User: The target is the transcription and mRNA export factor ENY2 from Galloanserae.

Target sequence: MNKDAQMRATINQKLIETGERERLKDLLRAKLIECGWKDQLKAHCKDVIKEKGLEHVTVDDLVAEITPKGRALVPDSVKKELLQRIRTFLAQHANL

Starting binder: SKQTRAIAQVLKDILAAEIYEDSAEIIKSIILDFKGGGGDDAESEALYEEIKKKLKALYEEEADALYEEILKALQ

Predicted complex (target, then binder):
């Protein structure tokens, strides 16, 4: 196992064993609701149905349209906040 | 730095998991709404699992892009 993969695995294990991964998940979910991510994604999904027509749209169509939008709609501030929280957590738990 | 890259990879994993779960719920909800209030619990669960599987595969294909976006957010 190379050093980068080992460090990633160590961080994951520490987050899981302390319960921090669940706290990060809860924080992320709250932030996505606050910034309107869910509402914007819903609106986009409805737009796709309108454009293609309900009789022609498939699960595959919706999944394909939603995936890049779901990624793109996450604000940089949310990414930065969670990243900083992980960084702070590791500083408090040493050796990383 | 190596630590920053490892943290970005960890955050990518957490972010992708939450995004695909929430996206699956949204797609399922909208499909059921257009069908006029949804089917039984077994049909709804089968639809949800189908959507989750497809989304998971697509987000895994976009993992590198998500990782790079996280790194850019640091700048």
């Amino acid at each position: 196992m190379n050093k980068d993969a080992q460090m990633r695995a160590t961080i994951n294990q520490k987050l899981i064993e302390t319960g921090e991964r669940e706290r990060l998940k809860d924080l992320l979910r709250a932030k996505l609701i606050e910034c309107g991510w869910k509402d914007q994604l819903k609106a986009h999904c409805k737009d796709v149905i309108k454009e293609k027509g309900l009789e022609h749209v498939t699960v595959d169509d919706l999944v394909a349209e939603i995936t890049p939008k779901g990624r793109a709609l996450v604000p940089d501030s949310v990414k930065k906040e969670l990243l900083q929280r992980i960084r702070t957590f590791l500083a408090q738990h040493a050796n990383l | 730095s190596k630590q920053t890259r490892a943290i970005a990879q960890v955050l990518k994993d957490i972010l992708a998991a939450e995004i695909y779960e929430d996206s699956a719920e949204i797609i399922k909800s909208i499909i059921l709404d257009f069908k006029g209030g949804g089917g039984d619990d077994a049909e709804s669960e089968a639809l949800y699992e189908e959507i989750k599987k497809k989304l998971k595969a697509l987000y895994e294909e976009e993992a590198d892009a998500l990782y790079e976006e996280i790194l850019k957010a640091l700048q």

All structures and outcomes here are computed predictions, with no experimental check.

Are the binder edits V10T, K12V and E69R bad news for binding?

Expert: Yes, predicted binding is far weaker. The binder's E69 forms salt bridges with target R71 and K79, whereas R69 puts a positive charge beside both. T10 loosens valine's packing on target R8, I11 and N12, and V12 has no lasting contact. Repulsion and poorer packing probably both contribute. The starting binder remains the reference, the best design so far.

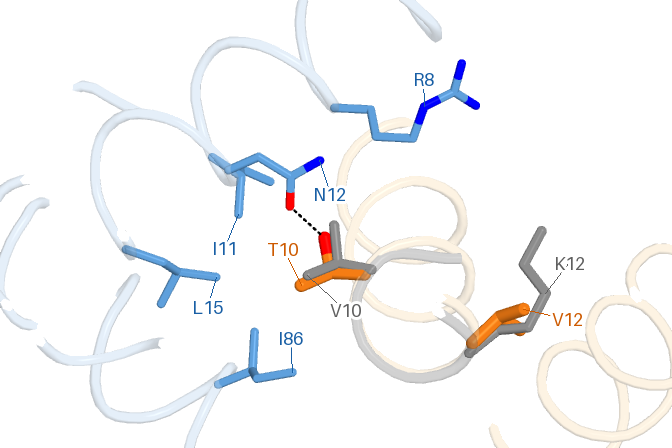
V10T and K12V near target R8, I11 and N12, with old side chains gray, new ones orange and target residues blue. The close-ups each come from a single predicted structure, whose polar contacts are dashed; a bond that most other predictions lack is treated as absent in the text.

User: What's the binding verdict on Q9K with E69Y?

Expert: Unfavorable: weaker predicted binding. Y69 lies against target R71 and K79 and hydrogen-bonds to K79, but cannot form glutamate's salt bridges. K9 adds a positive charge beside target R8. Both edits appear to suit these basic patches less well.

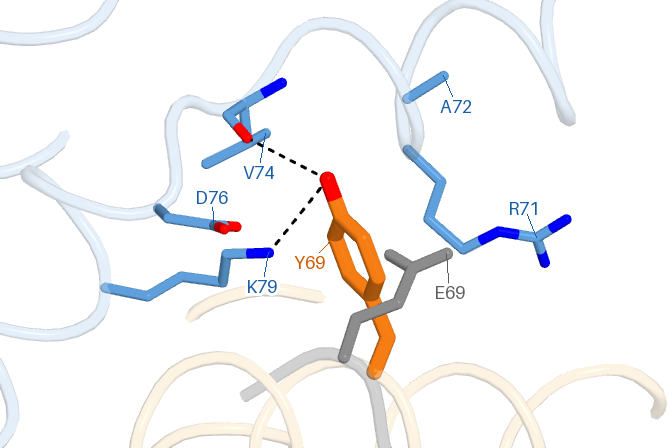
E69Y with target R71, D76 and K79.

User: Predict the effect of K54Q and L74H on complex formation.

Expert: It is predicted to be essentially unaffected. In the binder's second helix, Q54 replaces a salt bridge to target D60 with a hydrogen bond, while H74 touches target L83 as leucine does. These substitute contacts may be enough. The reference stays.

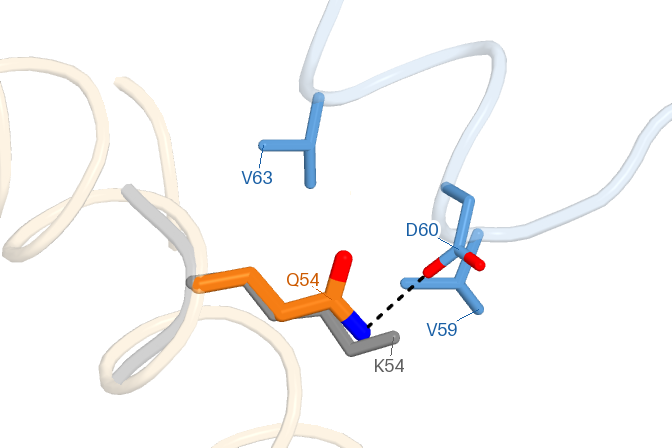
K54Q with target V59, D60 and V63.

User: Is a variant with Q9T, K12V and I70L bad news?

Expert: Yes, binding is expected to weaken. T9 still touches target R8, V12 removes a like charge near it, and L70 adds target L83, so the direct contacts don't explain the decline. Elsewhere, binder D13 loses its salt bridge to target R8, and binder L11 and I19 lose some packing.

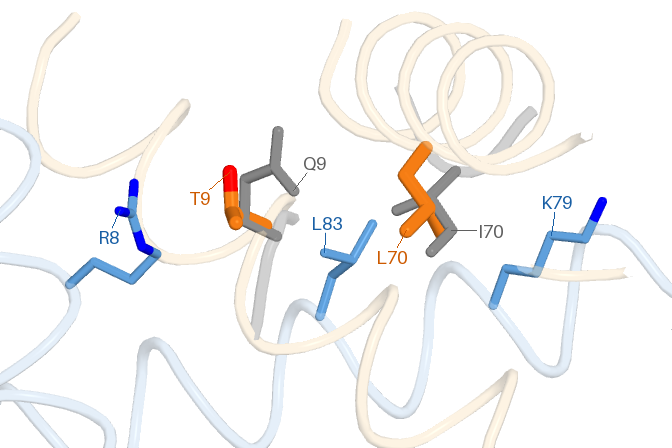
I70L and Q9T with target R8, K79 and L83.

User: What's the verdict on I14W with Y59T?

Expert: Unfavorable: modelled binding is weaker. W14 trades isoleucine's contact with target R21 for L24, K25, L28 and L82. T59 gives up tyrosine's packing and backbone hydrogen bond at target T67. Either the added bulk or the lost ring could be responsible.

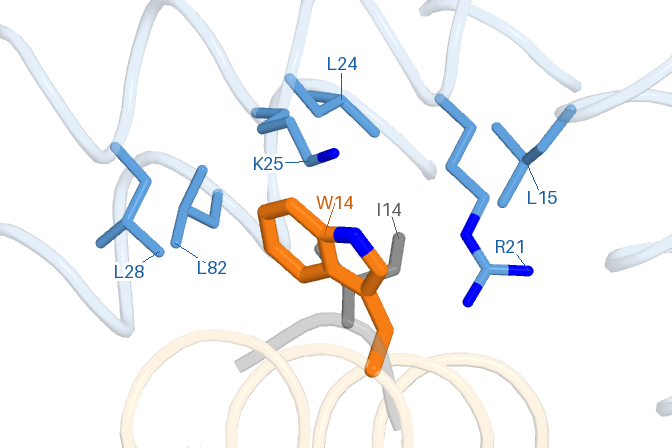
I14W with target R21, L24, K25, L28 and L82.

User: How should L15F and L58K affect complex formation?

Expert: Little change is predicted. F15 keeps target L28 and V74 and also reaches V78, K79 and L82, but binder L11 and I19 lose contacts nearby, perhaps cancelling the gain. K58 rests on target V63 and T67 just as leucine does.

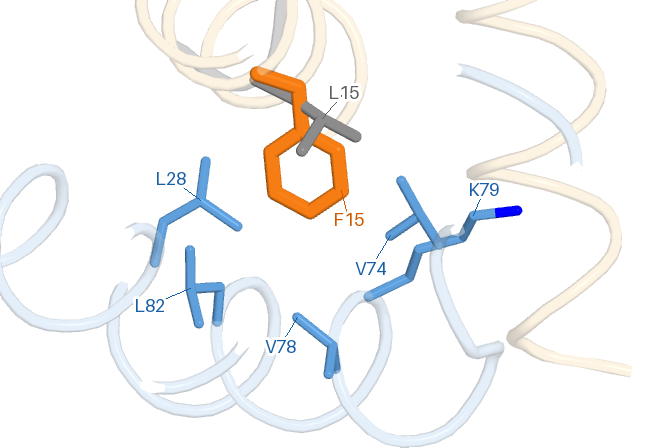
L15F with target L28, V74, V78, K79 and L82.

User: Are I19L and D22M bad news for binding?

Expert: No, good news: predicted binding is stronger. Midway along the binder's first helix, D22 touches only target W37, while M22 also reaches R29 and L32. L19 keeps target W37 and V74 but leaves G70. A long nonpolar side chain plausibly suits this patch better than aspartate, though neither edit is tested alone. This variant becomes the reference.

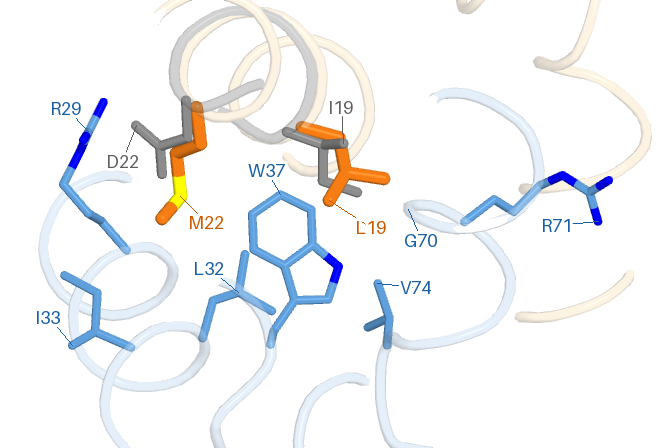
I19L and D22M with target R29, L32, W37 and V74.

User: What's the binding verdict on I31V, E62I and L66Q?

Expert: Unfavorable: binding is computed to weaken. I62 loses glutamate's salt bridge to target R71 and its contact with T67, and the shorter V31 only grazes target L62. Q66 stays against target R71. The lost charge pair and looser packing are both plausible causes.

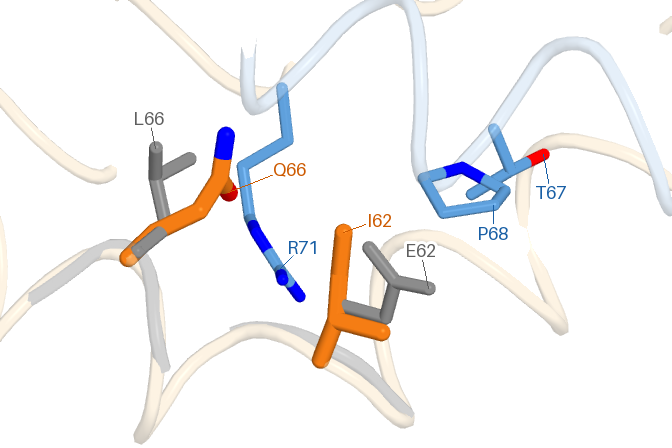
E62I and L66Q with target T67, P68 and R71.

User: Predict what A6I and I30V do to complex formation.

Expert: It is predicted to be favored. Near the binder's N-terminus, A6 touches only target M7, whereas I6 spans D4, M7 and R8. V30 retains target K42 and C45 and adds K46. Fuller packing at either site may explain the gain, and both edits join the reference.

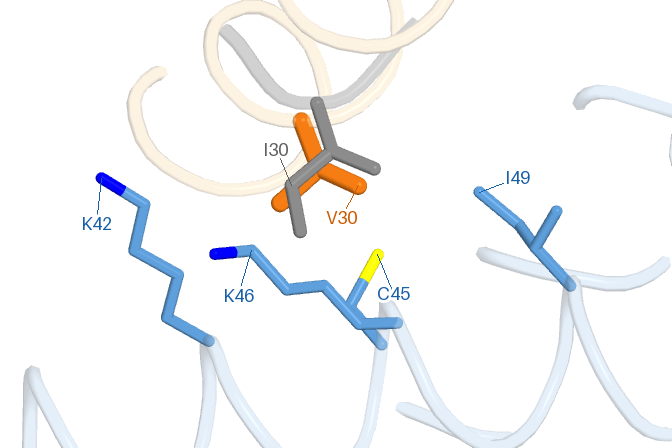
I30V with target K42, C45 and K46.

User: Would I6A, E25K and Y59W be bad news?

Expert: No, neither good nor bad in the prediction. A6 falls back to target M7 alone, and K25 turns a salt bridge with target R29 into a like-charge pairing. W59 loses the backbone hydrogen bond to target T67 but leans on T67 and R71. The contacts don't clearly explain why the losses cost so little. The reference is unchanged.

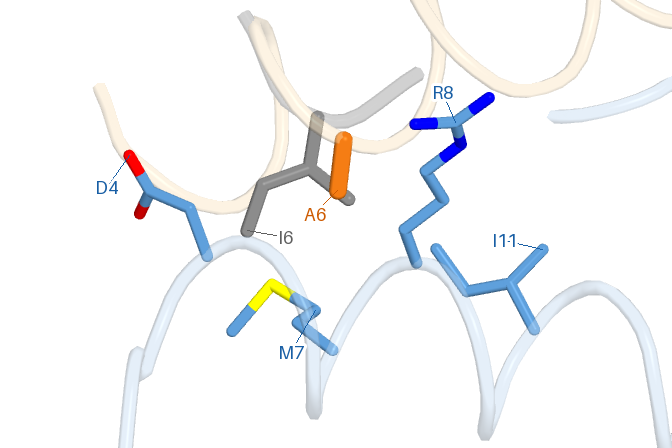
I6A with target D4, M7 and R8.

User: What's the verdict on I7T, D13N and E21L?

Expert: Indifferent: no real change in predicted binding. T7 keeps target I86 and L90 but lets go of L83 and R87. N13 and L21 lose salt bridges to target R8 and R29, respectively. The contacts alone would suggest a decline, so they leave this result unexplained.

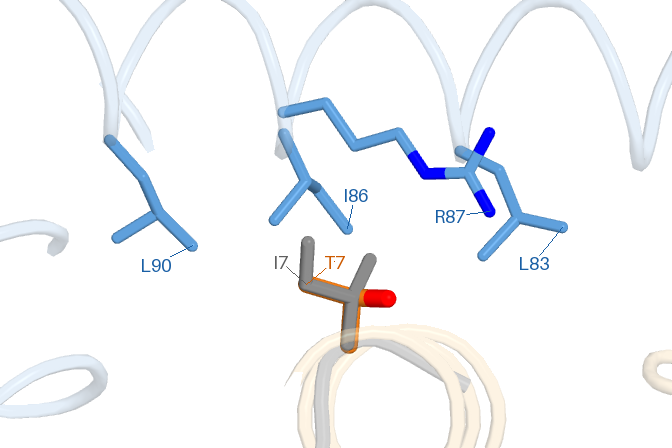
I7T with target L83, I86, R87 and L90.

User: What should K2R, Q3L and A17E do to complex formation?

Expert: They are predicted to favor it. Where A17 only brushes target R21, E17 forms salt bridges with R21 and K25, and binder E21 also pairs with that lysine. R2 keeps the salt bridge to target D4 and adds packing there, while binder position 3 remains marginal. The new charge pairs are a likely explanation, though not isolated. All three edits enter the reference.

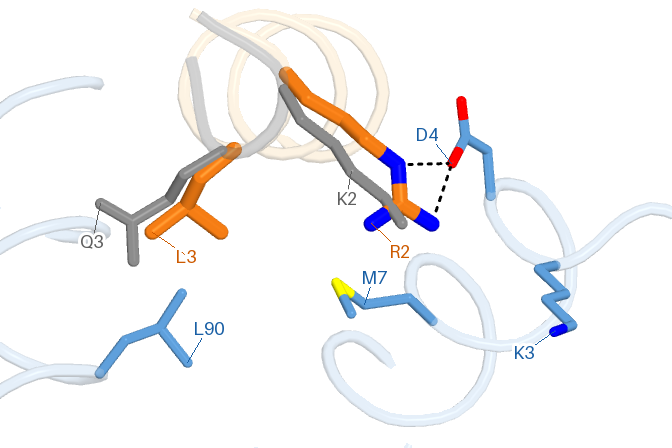
K2R and Q3L with target K3, D4, M7 and L90.

User: Is Y59W with I70L bad news for binding?

Expert: Yes, weaker binding is predicted. W59 extends from target T67 to G70 and R71, and L70 settles on target K79, which isoleucine only skims. However, binder I7 loses target L83 and binder L11 loses target K79. Gains on the second helix may come at the first helix's expense.

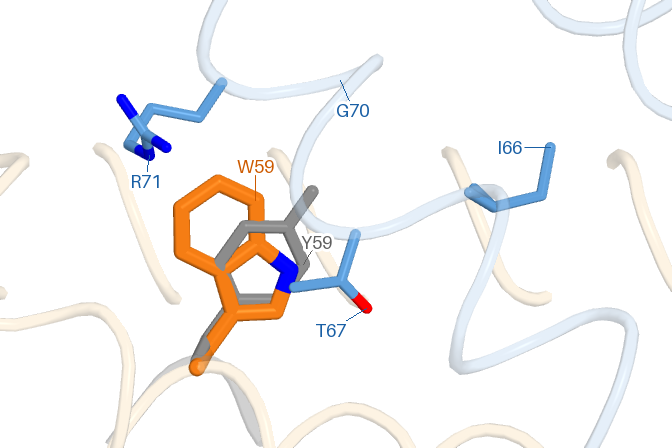
Y59W with target T67, G70 and R71.

User: What's the binding verdict on Q9A, I27Q and Y59W?

Expert: Unfavorable: expected binding is weaker. Q27 keeps isoleucine's target neighbors L62, V63 and I66 and adds C45, but placing a polar amide in such nonpolar surroundings is probably costly. A9 and W59 retain target R8 and T67, respectively, although either could contribute.

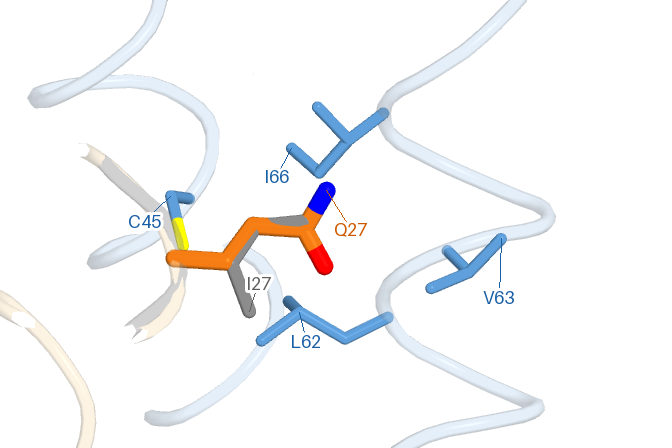
I27Q with target C45, L62, V63 and I66.

User: Predict the effect of I6A with Y59W on complex formation.

Expert: It is predicted to be disfavored. A6 gives up target D4 and R8, and neighboring binder I7 loses target L83 and R87, while W59 adds target R71. Thinner N-terminal packing may matter, but the same pair is tolerated alongside E25K on the previous reference, so the cost seems to depend on context.

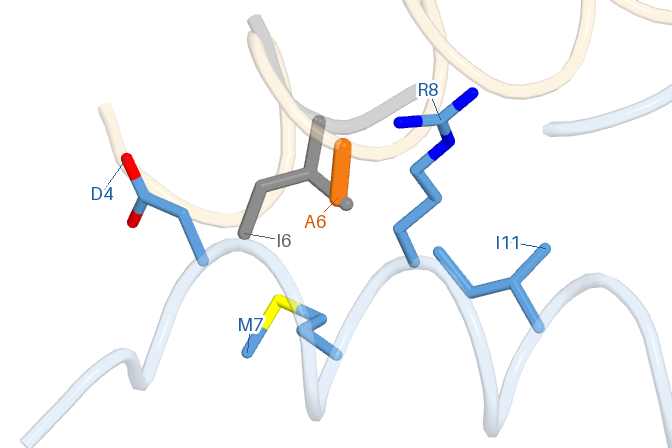
I6A with target D4, M7, R8 and I11.

User: Are I26V, L55M and A73D bad news?

Expert: Yes, modelled binding weakens. The shorter V26 no longer reaches target W37. D73 gains a salt bridge to target K79 but sits beside the like-charged D76, and M55 adds target T67 to its V63 contact. Lost packing and repulsion may outweigh the gains.

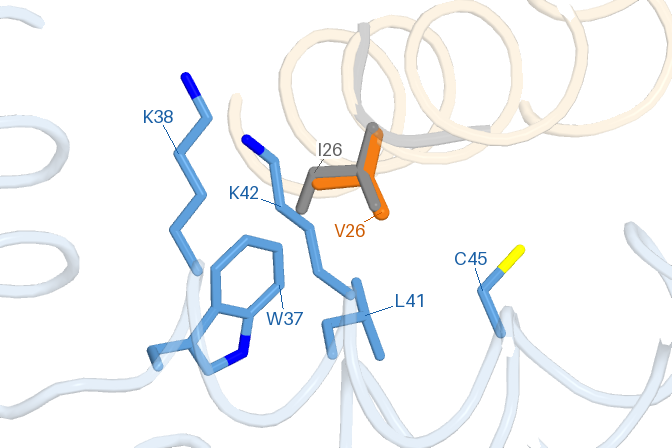
I26V with target W37, K38, L41 and K42.

User: What's the verdict on E25D with L74Y?

Expert: Indifferent: predicted binding is about the same. Y74 keeps target K80 and L83 and adds hydrogen bonds to Q84 and R87, while the shorter D25 loses the salt bridge to target R29. The effects may cancel, or both may be small.

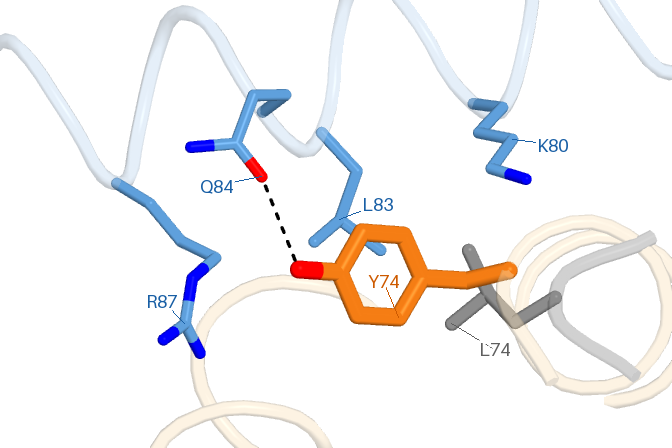
L74Y with target K80, L83, Q84 and R87.

User: How should Y59Q and L74I affect complex formation?

Expert: They are predicted to leave it much as it is. Q59 loses tyrosine's contact with target T67, and I74 keeps target L83 but not K80. This suggests that the ring at binder position 59 is not essential. The reference stays.

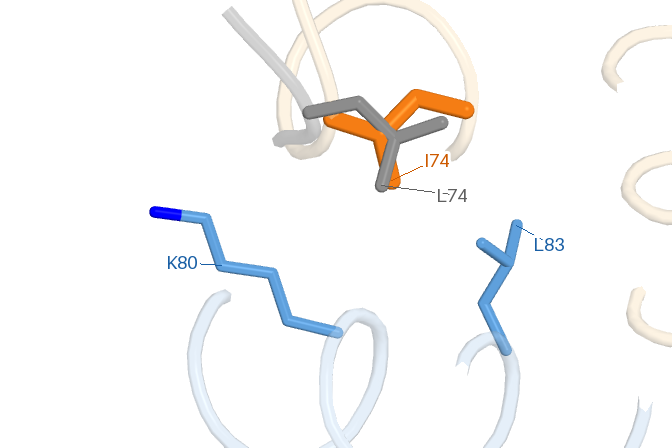
L74I with target K80 and L83.

User: Which design is best overall, and what does this target want from a binder?

Expert: The best is the current reference, which carries K2R, Q3L, A6I, A17E, I19L, D22M and I30V. Its predicted binding is far better than the starting binder's, and its interface is modelled with confidence.

Final binder: SRLTRIIAQVLKDILAEELYEMSAEIIKSVILDFKGGGGDDAESEALYEEIKKKLKALYEEEADALYEEILKALQ

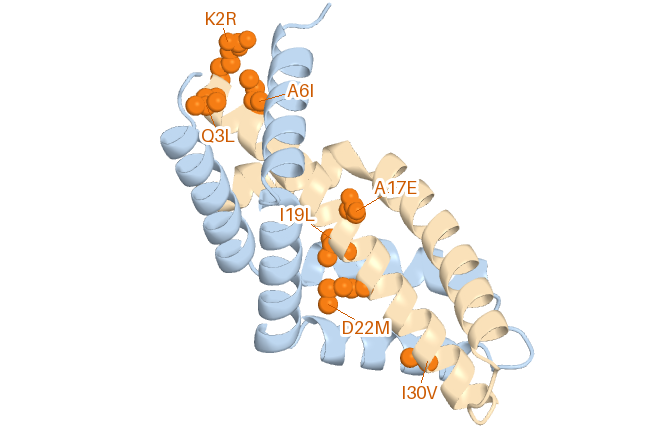
The whole final complex, with the target pale blue, the binder pale orange and side chains that differ from the start as orange spheres.

The predictions favor a long nonpolar face on the binder's first helix. At one end, I6 covers target M7, V10 meets target I11, and I7 and L11 lie on target L83 and I86. In the middle, L15 touches target L28 and V74, while L19, M22 and I26 surround target W37. Farther along, binder I27, V30, I31 and F34 cover the region of target C45, I49, L62 and I66. From the second helix, L55 and L58 meet target V63.

Around that face, they favor complementary charges, mostly acidic: binder E17, E18 and E21 toward target R21, K25 and R29, and binder E62 and E69 toward target R71. Binder R2 and K54 pair with target D4 and D60, respectively. Not every pair seems necessary, since variants removing salt bridges at binder positions 13, 21, 25 and 54 hold level. Position 74 also accepts varied side chains.

The predictions argue against variants that remove the glutamate at binder position 62 or 69, make 10 or 27 polar, shorten 26 or 31, or carry I70L. Extra bulk alone is no remedy, as no variant with a larger aromatic at 14, 15, 59 or 74 improves predicted binding. Because every variant combines edits, these preferences for individual positions remain inferences.